The target was a pectate lyase domain-containing protein from Actinomycetes, possibly a single domain of the full protein.

Target sequence: MDDQRHRAHLTIHHNWLYRNNSRNPSTGNVANAHLYNNYLQSITGYGNYARGATKMVLENSYFDGVKDPYYRDDAAQLRESGSIVVNSTGQRETGGSAFDPRSFYAYTLDPAADVPNLVRTYSGPQANIGR

The binder was an antibody Fv, with heavy and light chains each numbered sequentially.

Starting design: VH: EVKLQESGPSLVKPSQTLSLTCSVTGDTSAVNFLSWIRQFPGNRLEYMGFVSYSGITHYNPSLKSRISITRDTSKNQYYLDLNSVTTEDTAVYYCANNEYDYWGQGTTVTVSS VL: DIELTQSPATLSVTPGNSVSISCRASQSIDPDFFIKKSFWYQQKSHESPRLLIKYGKKLQSGIPSRFSGSGSGTDFTLSINSVETEDLAVYFCQQDYEGDITFGGGTKLEIK

The site spanned loops and short stretches of strand. The heavy chain met mainly target Ser42, Thr44, Gly65 to Lys67 and Asn87 to Gly90. The light chain met target Tyr46, Tyr49, Tyr71, Gln91 and charged residues including Arg51, Lys67, Asp68, Asp74 and Glu93. All structures and binding changes were computed from a model of each complex, not measured.

## Mutant 1

With heavy Phe33His + light Tyr55Phe, predicted association was strongly disfavored relative to the starting design. Heavy Phe33 had rested against target Gly65, Val66, Lys67 and Thr89, and light Tyr55 against Gln91. The smaller, more polar histidine may have suited that patch poorly, but no reliable pose emerged to show it.

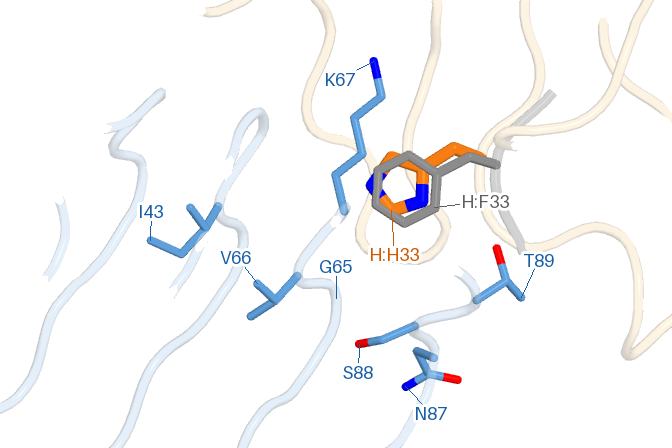
Heavy Phe33His near target Gly65, Val66, Lys67 and Thr89, with the old side chain gray, the new one orange and target residues blue. These views use one predicted model apiece and draw its polar contacts as dashes; the text counts only contacts that most of the models share.

## Mutant 2

The complex bearing heavy Glu99Ser + light Phe33Leu was predicted to be looser than the starting one. Heavy Ser99 hydrogen-bonded to the backbone of target Thr89 instead of Gly90. Light Leu33 made a backbone hydrogen bond to target Tyr49 but lost the ring's packing against Tyr46 and Tyr49. Either change could have been responsible.

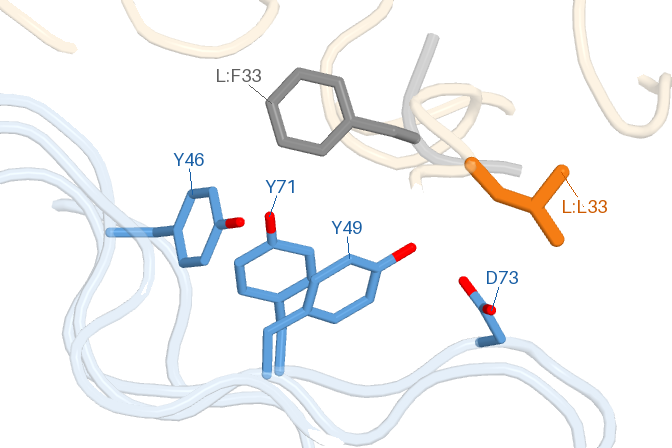
Light Phe33Leu beside target Tyr46 and Tyr49.

## Mutant 3

According to the model, heavy Phe33Tyr + heavy Ile56Ser decreased binding. Heavy Tyr33 exchanged broad packing for a hydrogen bond to the target Gly65 backbone. Heavy Ser56 gave up isoleucine's contact with target Ser42 and only grazed Arg19. The new polar bond apparently did not repay the lost packing.

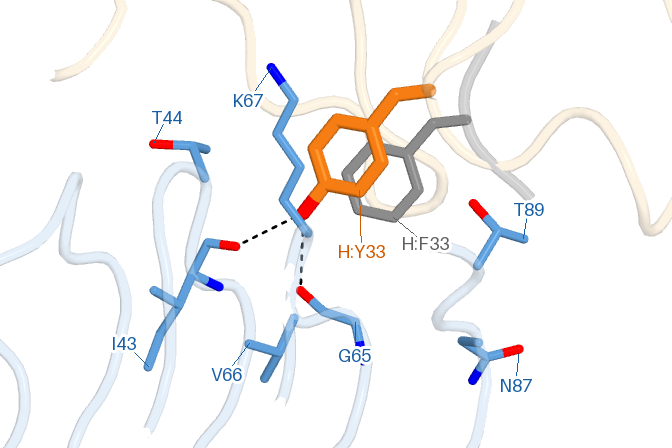
Heavy Phe33Tyr beside target Gly65, Val66, Lys67 and Thr89.

## Mutant 4

Here light Asp32Val + light Gly99Leu sharply lowered predicted binding. Light Asp32 had lain against the like-charged target Asp73, while light Gly99 had no stable contact. The mutant could not be placed with confidence, and the old contacts did not explain why. The starting design remained the working design.

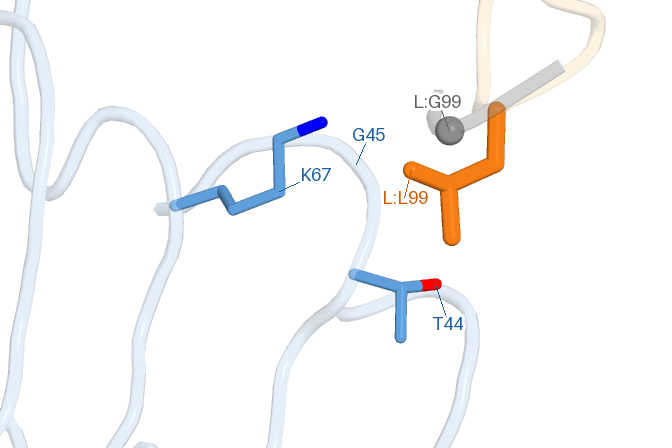
Light Gly99Leu, overlaid on the earlier pose, near target Thr44, Gly45 and Lys67.

## Mutant 5

For heavy Ser54Tyr + light Phe33Tyr, predicted association was strongly favored over the working design. Heavy Ser54 had only brushed target Ser42, whereas tyrosine reached far enough to pack against Asp64 and Gly65 and hydrogen-bond to Asp64 and Asn87. Light Tyr33 kept the packing against target Tyr46 and Tyr49. The new contacts suggested heavy Tyr54 as the main contributor, though it was not tested alone. Both mutations were carried forward.

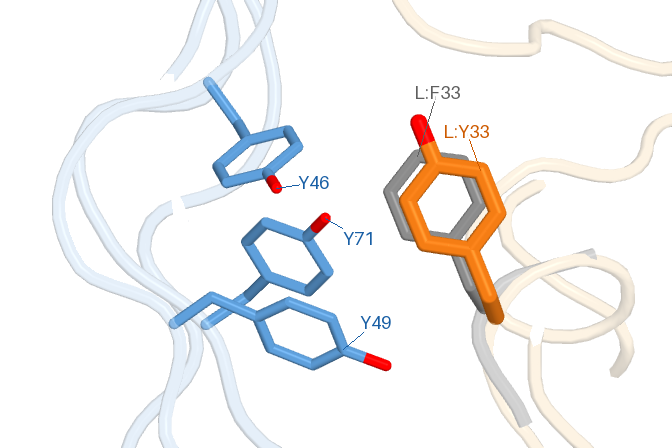
Light Phe33Tyr beside target Tyr46, Tyr49 and Tyr71.

## Mutant 6

The complex with heavy Phe33Leu + light Tyr55Thr was expected to be much looser than the working design's, and its pose was uncertain. Both mutations shrank aromatic side chains, probably withdrawing surface from target Gly65 to Lys67 and Thr89 on the heavy side and Gln91 on the light side.

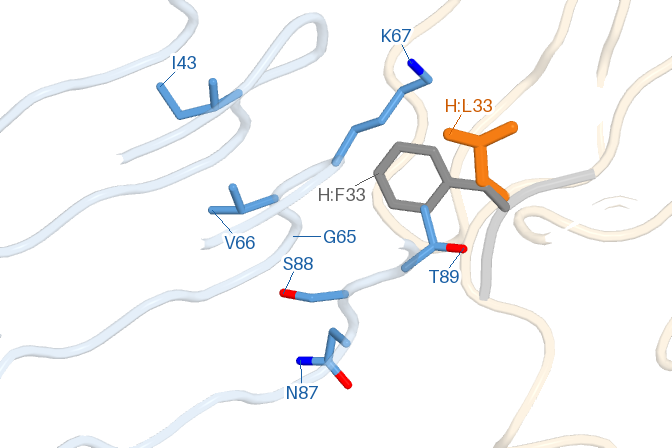
Heavy Phe33Leu, overlaid on the earlier pose, near target Gly65, Val66, Lys67 and Thr89.

## Mutant 7

In the model, heavy Tyr54Leu + light Tyr33His greatly decreased binding, leaving no dependable pose. Leucine could not reproduce heavy Tyr54's hydrogen bonds to target Asp64 and Asn87, and histidine offered target Tyr46 and Tyr49 a smaller ring. The two effects could not be separated.

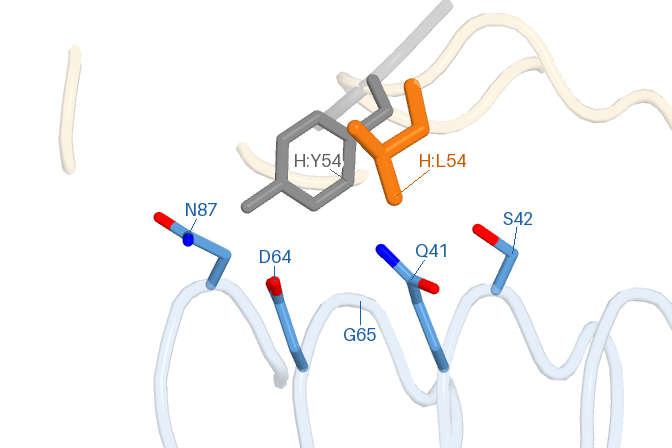
Heavy Tyr54Leu near target Asp64, Gly65 and Asn87.

## Mutant 8

Heavy Glu99Ser + light Glu98Phe lowered predicted binding substantially. Heavy Ser99 again bonded to the backbone of target Thr89 instead of Gly90. Light Phe98 traded hydrogen bonds with target Asn21 and Ser22 for packing against Arg23 and Tyr46. Heavy Asn32 also lost target Ser88, and heavy Phe33 lost Thr89, suggesting a wider disturbance along that loop.

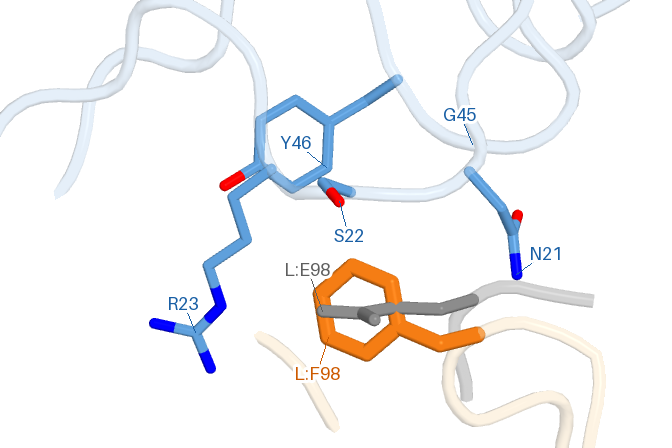
Light Glu98Phe among target Asn21, Ser22, Arg23 and Tyr46.

## Mutant 9

With heavy Tyr54Asn + light Lys36His, computed association was disfavored relative to the working design. Heavy Asn54 bonded to target Ser42, while neighboring heavy Tyr53 took over contacts with Asp64 and Gly65. Light His36 still touched target Tyr71 and gained a hydrogen bond to Asp73, but lysine's salt bridges to Asp74 and Glu93 disappeared. A shorter, mostly neutral side chain seemed a poorer match for these acids.

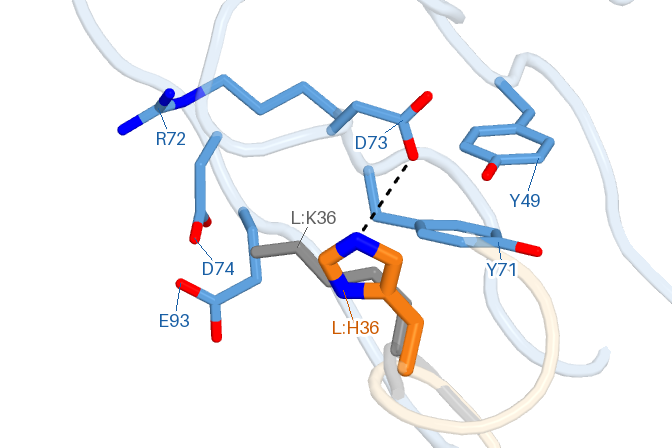
Light Lys36His among target Tyr71, Asp73, Asp74 and Glu93.

## Mutant 10

The complex bearing heavy Asn32Asp + heavy Phe33Arg was predicted to be far looser, with no trustworthy pose. Heavy Asn32 had packed against target Asn87 and Ser88 and bonded to the Ser88 backbone. Aspartate lacked its amide donor, and arginine may have been repelled by target Lys67.

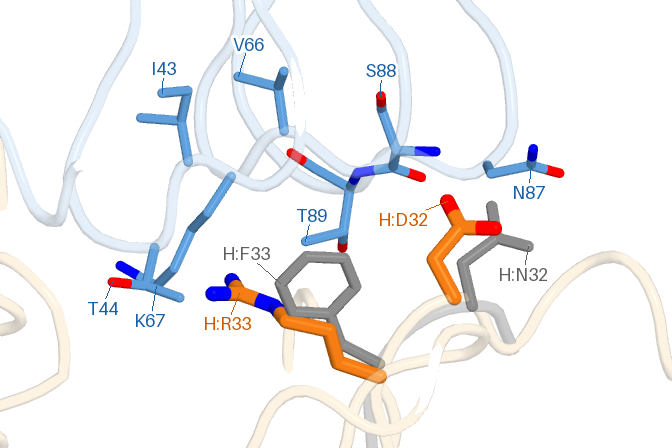
Heavy Asn32Asp + heavy Phe33Arg, overlaid on the earlier pose, near target Lys67, Asn87, Ser88 and Thr89.

## Mutant 11

According to the model, light Asp32Glu + light Gly99Asn increased binding. Light Glu32 stayed against target Asp73, leaving the like charges close. Light Asn99 hydrogen-bonded to target Lys67 and the Thr44 backbone, where glycine had scarcely made contact. These bonds plausibly outweighed those lost between heavy Tyr54 and target Asn87 and between light Lys37 and target Gly45. Both mutations joined the working design.

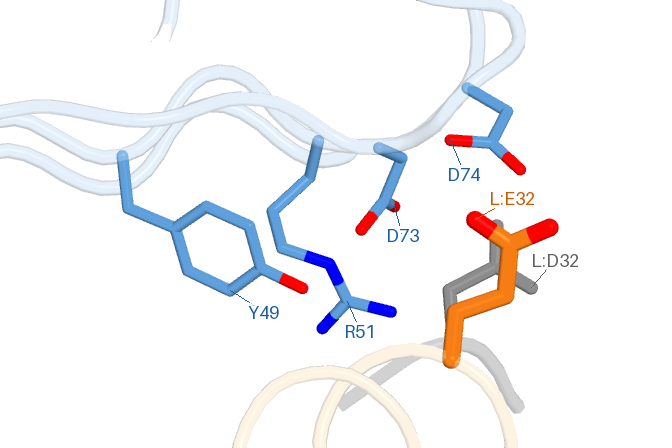
Light Asp32Glu near target Arg51, Asp73 and Asp74.

## Mutant 12

Here light Lys37Thr + light Asn99Ser markedly lowered predicted binding. Light Thr37 could not maintain the salt bridge to target Asp68. Light Ser99, although polar, appeared too short to keep the hydrogen bonds to target Thr44 and Lys67.

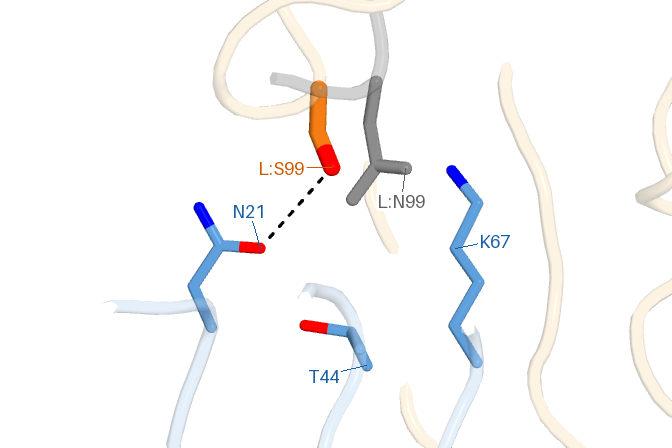
Light Asn99Ser near target Asn21, Thr44 and Lys67.

## Mutant 13

For heavy Phe33Tyr + heavy Phe50Asn, modelled association was strongly disfavored. Heavy Tyr33 bonded to the target Ile43 backbone but packed only against Lys67, and heavy Asn50 lost contact with Thr44. Backbone bonds from heavy Asn32 to target Ser88 and heavy Glu99 to Gly90 also vanished. As in mutant 3, the added hydroxyl seemed to pull the ring from its seat.

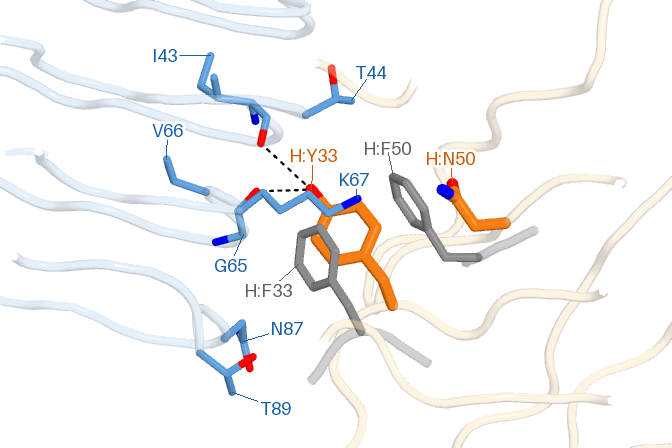
Heavy Phe33Tyr + heavy Phe50Asn near target Ile43, Thr44 and Lys67.

## Mutant 14

The complex with light Tyr55Gly + light Ile101Val was expected to be looser than the working design's. Glycine removed the ring lying against target Gln91, and nearby light Lys57 lost its salt bridge to Asp74. Light Ile101 had only skimmed target Lys67, so its shortening probably mattered less.

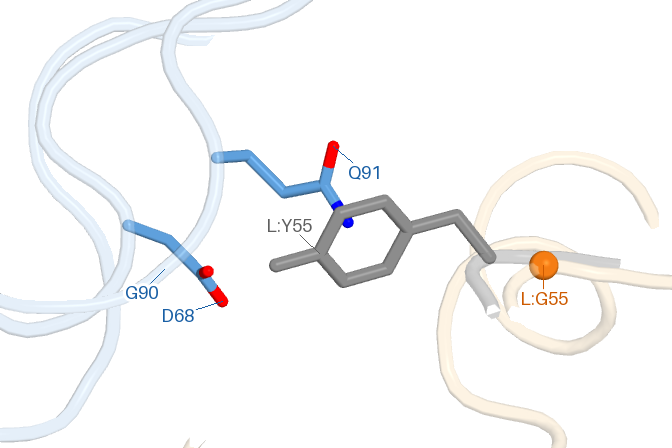
Light Tyr55Gly near target Gly90 and Gln91.

## Mutant 15

In the model, light Tyr33Arg + light Tyr55Phe left binding essentially unaffected. Light Arg33 still packed against target Tyr49, but left Tyr46 and approached the like charges of Arg23 and Arg51. Light Phe55 covered target Gly90 as well as Gln91. Its hydroxyl thus seemed dispensable, pointing toward heavy His33 as the problem in mutant 1, although offsetting effects were possible. Neither mutation was kept.

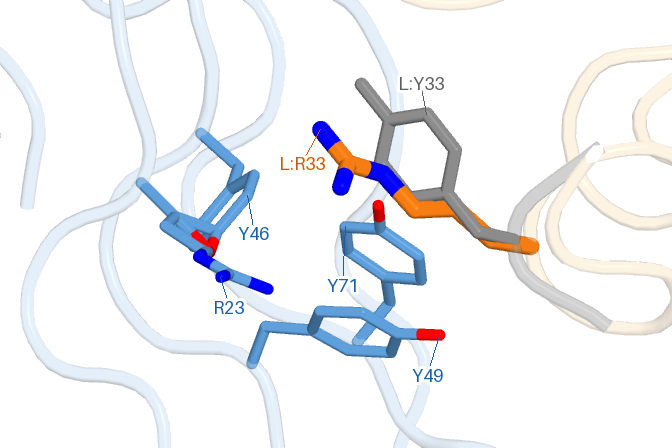
Light Tyr33Arg near target Arg23, Tyr46 and Tyr49.

## Mutant 16

Heavy Phe50Leu + light Asn99Phe lowered predicted binding steeply. Heavy Leu50 no longer held contact with target Thr44. Light Phe99 packed against target Thr44 and Lys67 but could not hydrogen-bond to them, suggesting that bulk was no substitute for the amide.

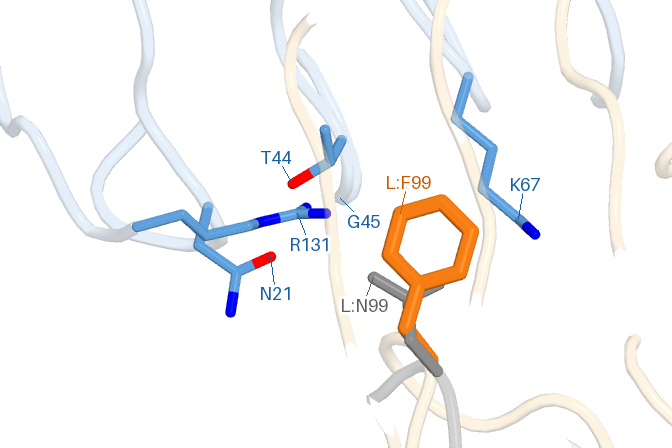
Light Asn99Phe near target Thr44 and Lys67.

## What the predictions favored

The best design was mutant 11, carrying heavy Ser54Tyr + light Asp32Glu + light Phe33Tyr + light Gly99Asn. Its interface was confidently modelled, and its predicted binding far exceeded that of the starting design.

Final design: VH: EVKLQESGPSLVKPSQTLSLTCSVTGDTSAVNFLSWIRQFPGNRLEYMGFVSYYGITHYNPSLKSRISITRDTSKNQYYLDLNSVTTEDTAVYYCANNEYDYWGQGTTVTVSS VL: DIELTQSPATLSVTPGNSVSISCRASQSIDPEYFIKKSFWYQQKSHESPRLLIKYGKKLQSGIPSRFSGSGSGTDFTLSINSVETEDLAVYFCQQDYENDITFGGGTKLEIK

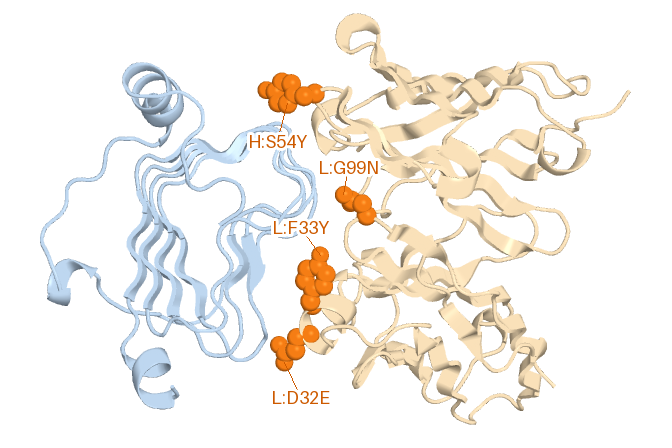
The final complex, with the target pale blue, the binder pale orange and side chains differing from the start as orange spheres.

Because mutations came in pairs, preferences at single positions remained inferences. On the heavy chain, the predictions favored Phe33 against target Gly65 to Lys67 and Thr89, Phe50 against Thr44, and Tyr54 packing and hydrogen-bonding at Asp64. Heavy Asn32 and Glu99 supplied bonds to the target backbone at Ser88 and Gly90.

On the light chain, they favored Asn99 bridging target Thr44 and Lys67, a ring at position 55 against Gln91, and a large side chain at position 33 against Tyr49, where tyrosine or arginine served. Light Lys36, Lys37 and Lys57 matched target Asp68, Asp74 and Glu93, while light Asp30 and Asp96 paired with target Arg51 and Lys67.

The predictions argued against replacing heavy Phe33, even with tyrosine, shrinking the rings at heavy 50, heavy 54 or light 55, removing the charge of light Lys36 or Lys37, or putting a hydrophobic or very short side chain at light 99. New hydrogen bonds were favored where they added to existing packing and salt bridges rather than displacing them.